# Building a Minibinder against a Phospholipase A2 Family Protein, One Replacement at a Time

The target is a phospholipase A2 family protein from *Streptococcus halichoeri*; the sequence shown may be only one domain of it.

Target sequence: MDKETEVASKYIIHHNNRMYFDFDKAQNDGVSGEALDIGLEIERVSEEHMEGKYTPGTYFRSISIPVYGNYCGPGHSGNNFTLPAIDHLDWGCMQHDQCYKPWSPGENCACNRQLINFIQTNRRWMPSSAIPTANAIKYYFEKVGLIGC

Starting binder, a minibinder of 78 residues: NIGSPHSKAISRASRLIFKIEKLIKKLKKHPSDKILKKINKLIDAAEAEASKMKKKSKKFFAKKVKKLKKKLAKVLNQ

Here is the predicted structure of the unmutated complex.
Amino acid sequence: MDKETEVASKYIIHHNNRMYFDFDKAQNDGVSGEALDIGLEIERVSEEHMEGKYTPGTYFRSISIPVYGNYCGPGHSGNNFTLPAIDHLDWGCMQHDQCYKPWSPGENCACNRQLINFIQTNRRWMPSSAIPTANAIKYYFEKVGLIGC
Amino acid sequence: NIGSPHSKAISRASRLIFKIEKLIKKLKKHPSDKILKKINKLIDAAEAEASKMKKKSKKFFAKKVKKLKKKLAKVLNQ
């Protein structure tokens, strides 16, 4: 696990099937700005994926919840795969969207593991501005996306 | 304190900052008065959320908004 992501994870609160970041406690404890950014992104990514879970239009891609780029987020598939990925993180999300089968939830464990592994091994090819989001997406799928696998 | 006005302001400001960053990148590629107007509206909203925060959190988010304003100025002067 990324070092700053591990620090931020100590301040994640699970409540109502969501992850919240205890920003005040983390900031008062003197954690780095990078860990604060990751924690805030974990909270955002969790909220937006939960929104997608309760929004049936995301299954049919009639509703898009953009977490990042053109491909990261529930129902967010680059205008039905017509848009280019904006960077290497977004490309990983595009591959995940092509793998993901909403009608076969058990098969999606492999897709979620592939996305986790992609982020783990390819962060160095991502823009520095994407790294907090990449770490947050990986953390979200490790904690939530593999439930029932 | 999940759900407190302070905690909600932090969450909303974080969302606004992310959206502003995305729109500034879009403005750079596709200059548009409509996009610029949206960016300014969201900056105002982010500053309003920051005003609801405790001092230390307000400073953190004010610094982020200042960086976004600098980035916007560079795009407008290209």

Every structure and every binding outcome below was computed from models of the two proteins together; none was measured.

## 1. Lysine in place of Ser11, phenylalanine in place of Lys22

The first candidate changed two residues in the binder's first helix. Set against the starting design, it was predicted to be a roughly equivalent binder, so neither replacement was kept. Ser11 had hydrogen-bonded to the target's Glu43. Lys11 instead formed a salt bridge with Glu47, but it also sat near Arg18, another positive charge. That mixture may be why little was gained. At position 22, both the old lysine and the new phenylalanine made only slight contact with target loops. Elsewhere, the binder's Ile2 lost its packing against His15 and Tyr20.

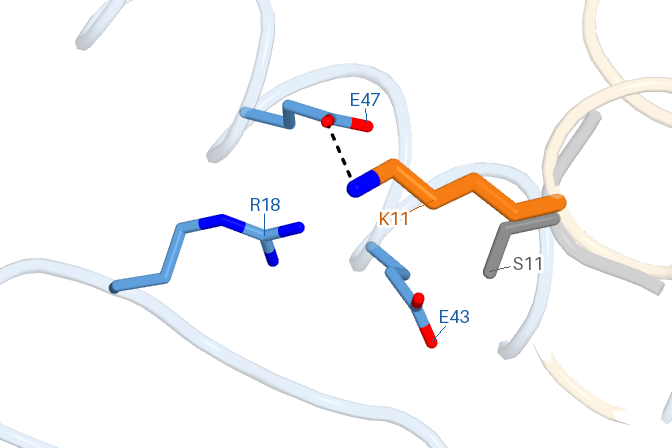
Lysine in place of Ser11, with the old side chain in gray, the new one in orange and the target's Arg18, Glu43 and Glu47 in blue. Throughout, dashed lines are the polar contacts of just the one model drawn; some don't hold up in repeat predictions, and the text doesn't count them.

## 2. Glycine in place of Phe18, alanine in place of Phe60

This candidate removed two aromatic side chains, one from helix 1 and one from helix 3. With both gone, binding was predicted to drop sharply, and the best design so far stayed as it was. Phe18 had packed against the target's Arg44, Val67 and Tyr68, while Phe60 had lain against Phe23, Leu36 and Leu40. The model could no longer place the variant on the target with confidence. Losing so much nonpolar surface at once is a likely reason, though the pair cannot show which loss mattered more.

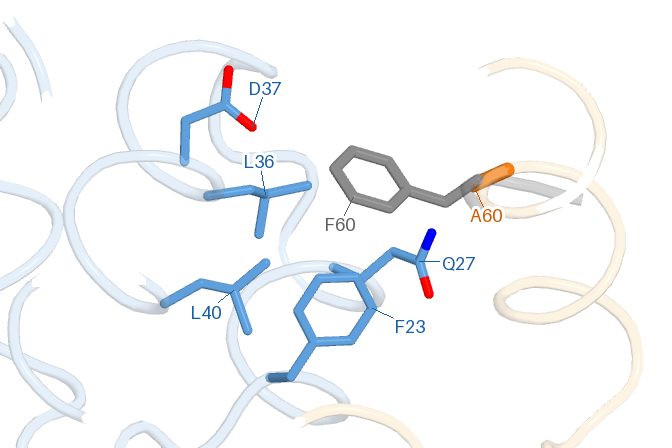
Alanine in place of Phe60, laid onto the earlier design's pose, near the target's Phe23, Leu36 and Leu40.

## 3. Phenylalanine in place of Lys56, aspartate in place of Phe60

Both replacements fell in helix 3. The candidate was judged likely to bind far more loosely than the best design so far, and it was dropped. Lys56 had packed on the target's Gln27 and hydrogen-bonded to it through its own backbone. Phe60 had filled the nonpolar patch of Phe23, Leu36 and Leu40. Again no reliable placement emerged. A charged aspartate is poorly suited to a greasy patch, which probably contributed, but the part played by Phe56 remains unknown.

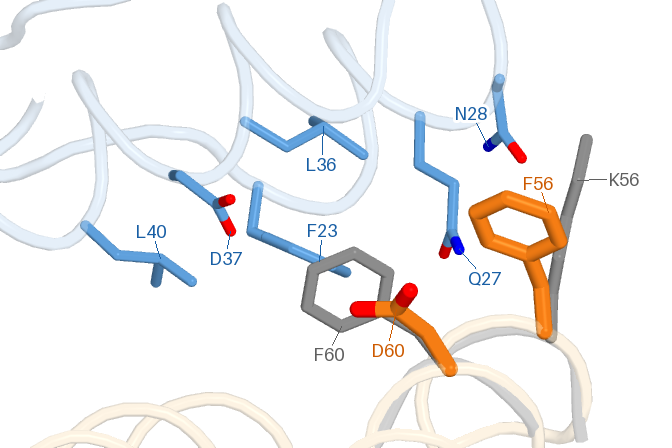
Aspartate in place of Phe60 and phenylalanine in place of Lys56, laid onto the earlier design's pose, near the target's Phe23, Gln27 and Leu40.

## 4. Valine in place of Phe18

Here position 18 was changed alone. The replacement was expected to leave binding about as it was, and phenylalanine was retained. Val18 still packed on the target's Arg44 but no longer reached Val67 or Tyr68 in the neighboring loop. Since the prediction hardly moved, those two loop contacts were probably contributing little.

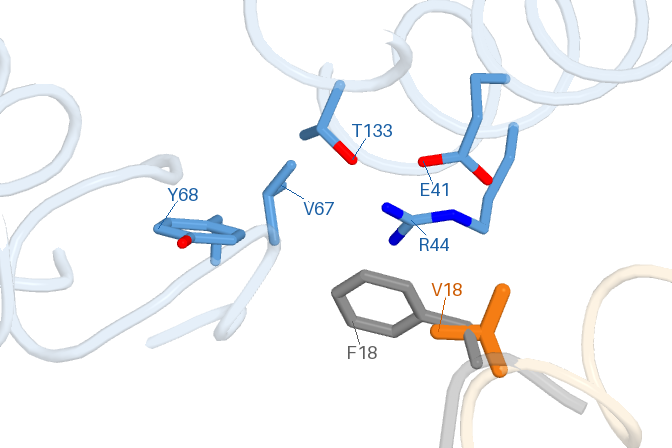
Valine in place of Phe18, near the target's Arg44, Val67 and Tyr68.

## 5. Threonine in place of Ser14, aspartate in place of Arg15

These neighbors in helix 1 were changed together. As a result, some affinity for the target was predicted to be lost, and the best design so far was left unchanged. Thr14 kept the packing on the target's Leu40 and added contact with Arg44. Arg15 had packed on Arg44 and formed a salt bridge with Glu47; Asp15 gave up both and came close to Glu48, a like charge. Repulsion between the two acids is the likelier cause of the decline, although the pairing leaves some doubt.

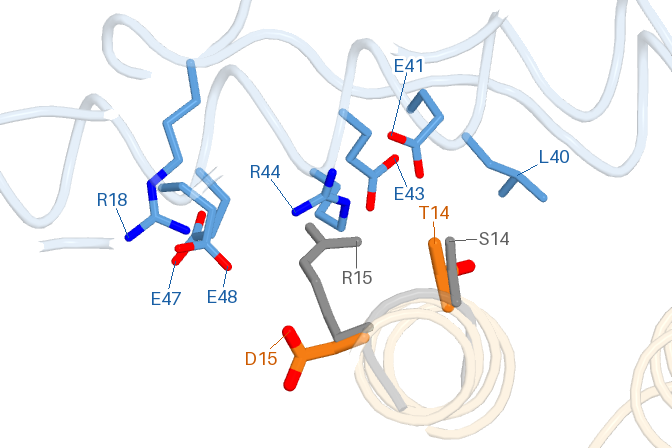
Aspartate in place of Arg15 and threonine in place of Ser14, near the target's Leu40, Arg44, Glu47 and Glu48.

## 6. Proline in place of Arg15, tyrosine in place of Phe18

In this candidate, the modeled bond with the target was weaker than in the best design so far, and neither replacement went forward. Tyr18 kept all the contacts of Phe18, touching the target's Arg44, Val67 and Tyr68. Pro15 still packed on Arg44 but could not form the salt bridge with Glu47. Proline also tends to disrupt a helix, so position 15 is the more probable source of the loss. The binder's Ile2 also lost its packing on His15.

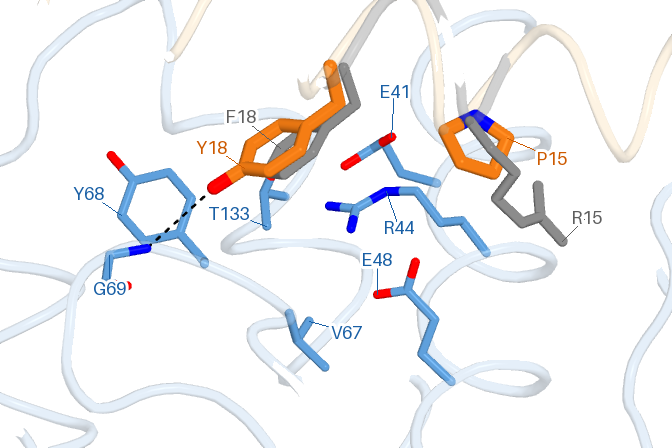
Tyrosine in place of Phe18 and proline in place of Arg15, near the target's Arg44, Glu48, Val67 and Tyr68.

## 7. Lysine in place of Ile10

Ile10, in helix 1, was replaced on its own. Set against the best design so far, the variant was predicted to be a far weaker binder, and isoleucine stayed. Ile10 had packed on the target's Phe23. With lysine there, the model found no dependable placement. A charged side chain is a poor partner for an aromatic, nonpolar surface, which probably explains the result.

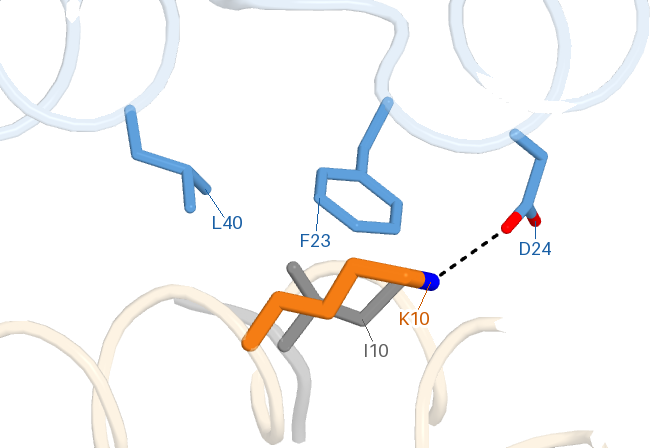
Lysine in place of Ile10, near the target's Phe23, Asp24 and Leu40.

## 8. Alanine in place of Ser57

This single replacement lay in helix 3. Binding was predicted to rise by a large margin, so Ala57 was carried forward into the best design so far. Ser57 had packed on the target's Phe23, and its side chain had hydrogen-bonded to Asp24 and Gln27. Ala57 gave up those side-chain bonds but kept the packing and the backbone hydrogen bond to Gln27. The contact list alone would not foretell a gain; perhaps burying the polar serine had cost more than its bonds returned.

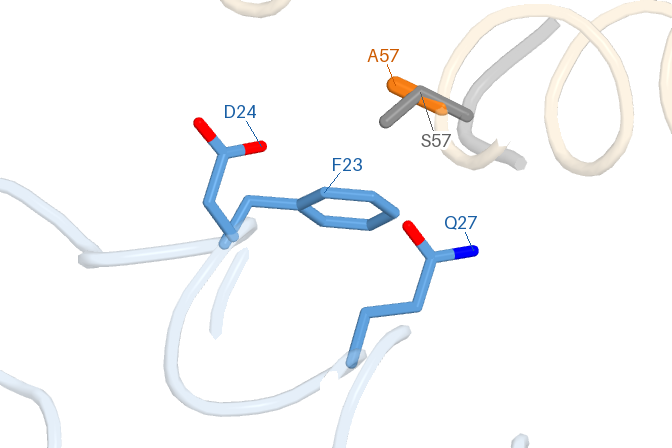
Alanine in place of Ser57, near the target's Phe23, Asp24 and Gln27.

## 9. Phenylalanine in place of Ala57, tryptophan in place of Phe60

Two larger aromatic side chains entered helix 3. The candidate was judged likely to be a far looser binder than the best design so far, and Ala57 and Phe60 were retained. Trp60 kept the old contacts with the target's Phe23, Leu36 and Leu40, and gained packing on Gly33 and a hydrogen bond to Asp37. Phe57, however, lost its place beside Phe23 and Gln27 and lay against Leu40 and Arg44 instead. The binder as a whole sat differently, perhaps because the added bulk did not fit the original arrangement.

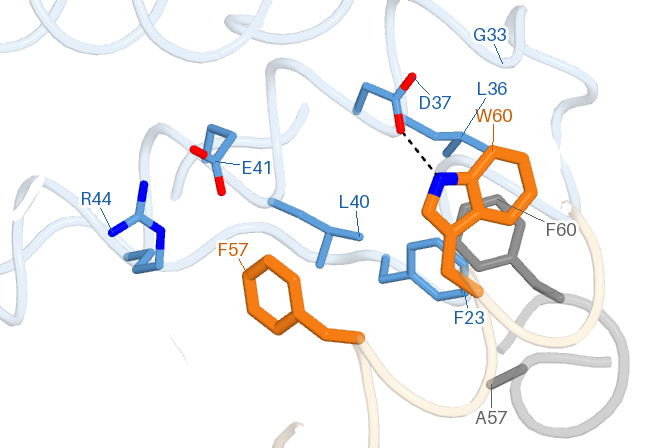
Tryptophan in place of Phe60 and phenylalanine in place of Ala57, near the target's Phe23, Leu40 and Arg44.

## 10. Aspartate in place of Phe18

Position 18 was again changed alone. The replacement was expected to weaken binding greatly, and Phe18 stayed. Asp18 packed on the target's Arg44 and formed a salt bridge with it, but lost Val67 and Tyr68 and came close to Glu41. Valine had lost the same loop contacts without much effect, so the negative charge near an acidic part of the target is the more likely problem.

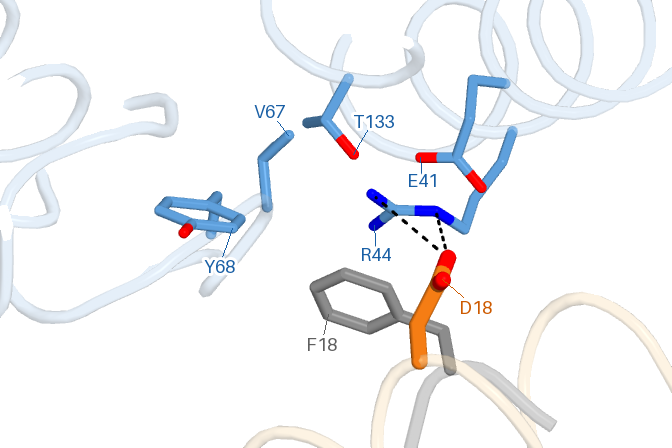
Aspartate in place of Phe18, near the target's Glu41, Arg44, Val67 and Tyr68.

## 11. Glutamate in place of Arg15, leucine in place of Phe18

As a result of these two replacements, a great deal of affinity was predicted to be lost, and both were rejected. In the best design so far, Arg15 packed on the target's Arg44, Glu47 and Glu48 and formed salt bridges with Glu47, Glu48 and Glu51. Glu15 lost all of this and faced Glu48 with a matching charge. Leu18 kept only Arg44. The binder also shifted, and Ile2 and Phe61 lost contacts with His15 and Leu40. Charge reversal at position 15 probably did much of the harm, though the two changes were not separated.

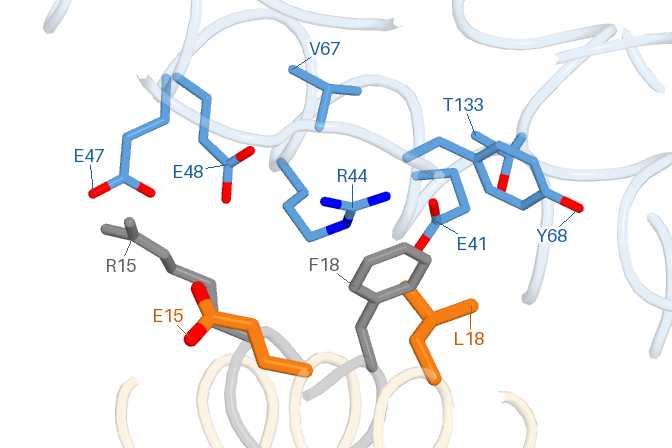
Glutamate in place of Arg15 and leucine in place of Phe18, near the target's Arg44, Glu47, Glu48 and Tyr68.

## 12. Valine in place of Ser14, arginine in place of Lys22

In this candidate, the modeled bond with the target was stronger than in the best design so far, and both replacements were carried forward. Ser14 had only grazed the target's Leu40, Glu41 and Arg44; Val14 packed firmly on Leu40 and Arg44. Lys22 had made slight contact with Pro66, whereas Arg22 packed on it and hydrogen-bonded to the backbone of Gly69. Phe61 lost its contact with Phe23. The two new sets of contacts plausibly outweighed that, but their shares cannot be separated.

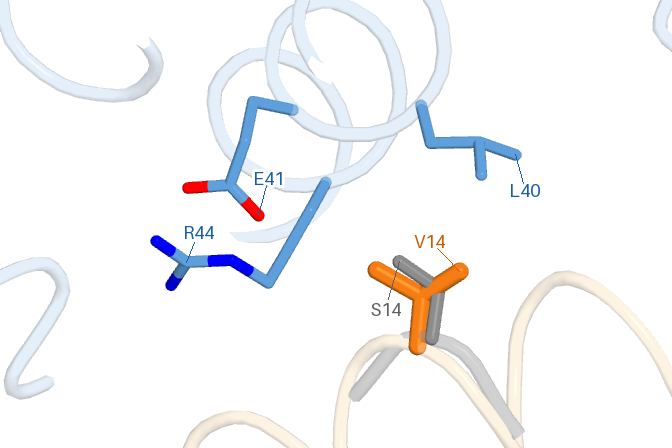
Valine in place of Ser14, near the target's Leu40, Glu41 and Arg44.

## 13. Leucine in place of Phe18, phenylalanine in place of Lys64

One replacement was in helix 1 and the other in helix 3. Set against the best design so far, the variant was predicted to bind far more weakly, and it was discarded. Phe18 had packed on the target's Arg44, Val67 and Tyr68; Lys64 had formed a salt bridge with Asp37. The variant had no trustworthy placement. Phenylalanine cannot make that salt bridge, a possible cause, but the contribution of Leu18 is unresolved.

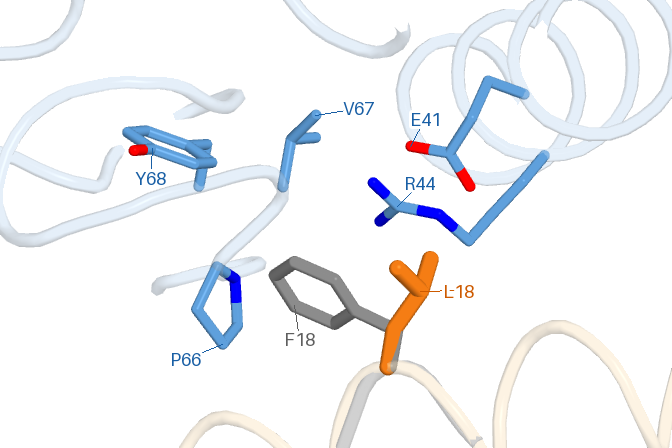
Leucine in place of Phe18, laid onto the earlier design's pose, near the target's Arg44, Val67 and Tyr68.

## 14. Alanine in place of Lys25

Lys25, farther along helix 1, was shortened to alanine. Binding was predicted to hold about steady, and the lysine was kept. Lys25 had made only a glancing contact with the target's Ser129, and Ala25 made no lasting contact at all. With so little to lose, a flat result is unsurprising.

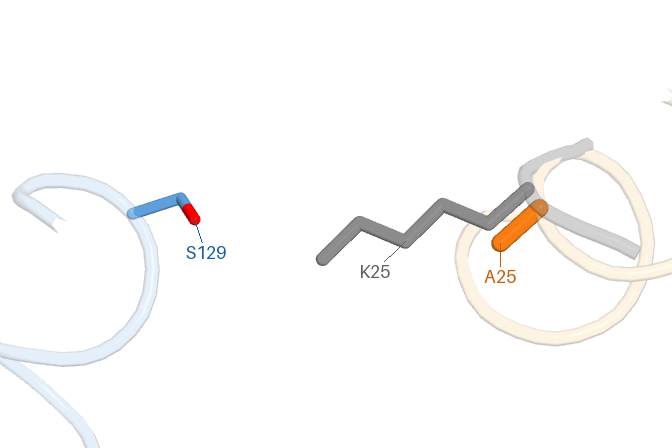
Alanine in place of Lys25, near the target's Ser129.

## 15. Arginine in place of Ser11, serine in place of Phe18

This candidate was judged likely to be a tighter binder than the best design so far, and both replacements were carried forward. Ser11 had hydrogen-bonded to the target's Glu43. Arg11 packed on Glu43 and Tyr20 and formed a salt bridge with Glu43, despite lying near the like-charged Arg18. Ser18 gave up Val67 and Tyr68 but packed on Arg44 and hydrogen-bonded to it. The new salt bridge is a reasonable source of the gain, though the pair was never split.

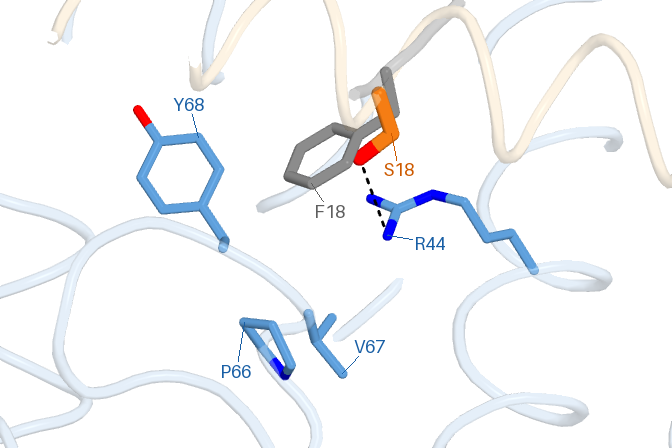
Serine in place of Phe18, near the target's Arg44, Val67 and Tyr68.

## 16. Arginine in place of Lys54, tryptophan in place of Phe61

The first replacement lay in a loop, the second in helix 3. Together they were expected to weaken binding greatly, and neither was kept. Arg54 gained a salt bridge with the target's Asp24, which Lys54 had barely touched. Trp61 kept Leu40 and added Phe23. Arg11 lost its packing on Tyr20, but that seems too small to account for the fall. The listed contacts do not explain this outcome.

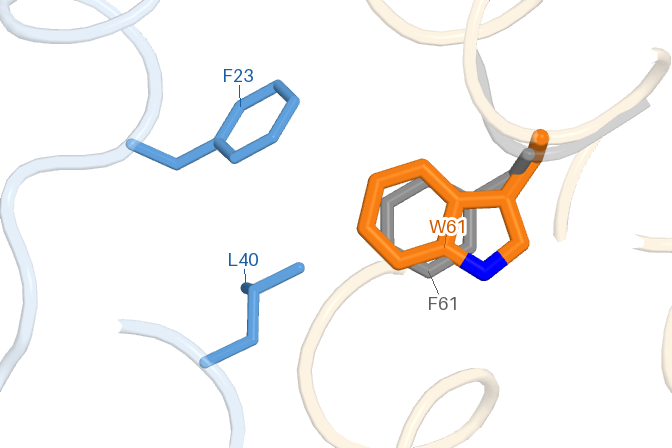
Tryptophan in place of Phe61, near the target's Phe23 and Leu40.

## 17. Methionine in place of Val14, glycine in place of Ala57

As a result of these replacements, affinity was predicted to be neither clearly gained nor lost, and the best design so far was left alone. Met14 kept the target's Leu40 but exchanged Arg44 for Glu41. Gly57 only brushed Phe23 and Gln27, losing the packing and backbone hydrogen bond of Ala57. Why this cost so little is not evident from the contacts.

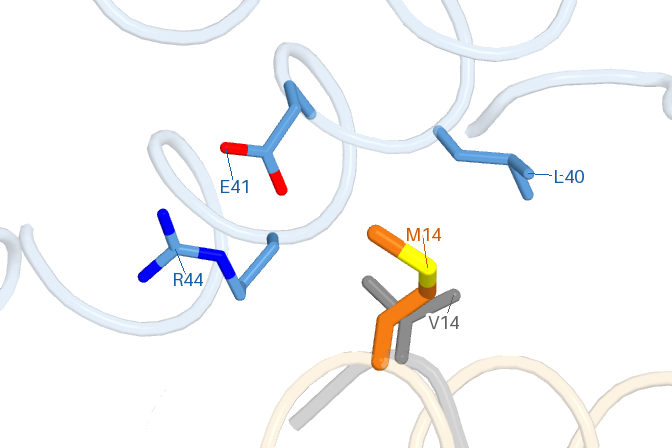
Methionine in place of Val14, near the target's Leu40, Glu41 and Arg44.

## The final design

The overall best was the candidate with Arg11 and Ser18, which also carried Val14, Arg22 and Ala57 from earlier rounds. It was predicted to bind far better than the starting design.

Final binder sequence: NIGSPHSKAIRRAVRLISKIERLIKKLKKHPSDKILKKINKLIDAAEAEASKMKKKAKKFFAKKVKKLKKKLAKVLNQ

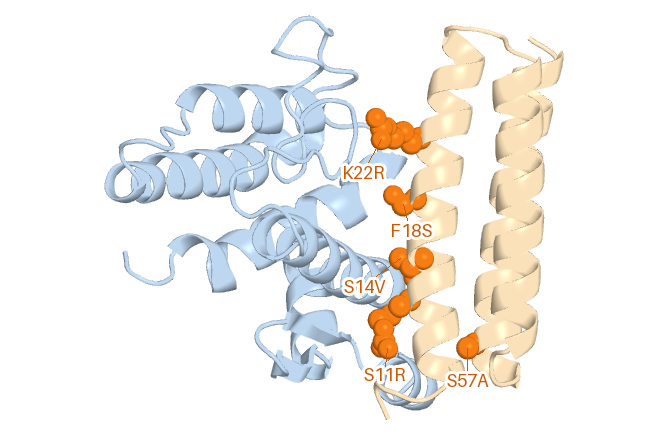
The whole final complex, with the target in pale blue, the binder in pale orange and the side chains that differ from the start as orange spheres.

## What this target wants from a binder

The predictions favor a nonpolar core facing the target's Phe23, Leu36 and Leu40. Ile10 belongs there: lysine alone was costly. Phe60 appears equally important, since alanine, aspartate and tryptophan all accompanied large losses, though always beside another change. Phe61 is best left alone for now, with the same reservation. Position 57 favors small alanine; serine was clearly worse, and phenylalanine failed in a pair.

Around this core, the target's acidic helix residues call for positive charge. Arg15 meets Glu47, Glu48 and Glu51, and every replacement tried there came with a loss. Arg11 suits Glu43, and Lys64 pairs with Asp37, though neither effect was isolated. Val14 and Arg22 arrived together, so their shared benefit supports a nonpolar side chain near Leu40 and a long, basic one near Pro66.

Position 18 is more tolerant than its original aromatic contacts suggest: valine matched phenylalanine, and serine sits in the final design. Lys25 also looked expendable when tested. The clearest things to avoid are acidic side chains at positions 15 and 18, charge against Phe23, and extra bulk at position 57.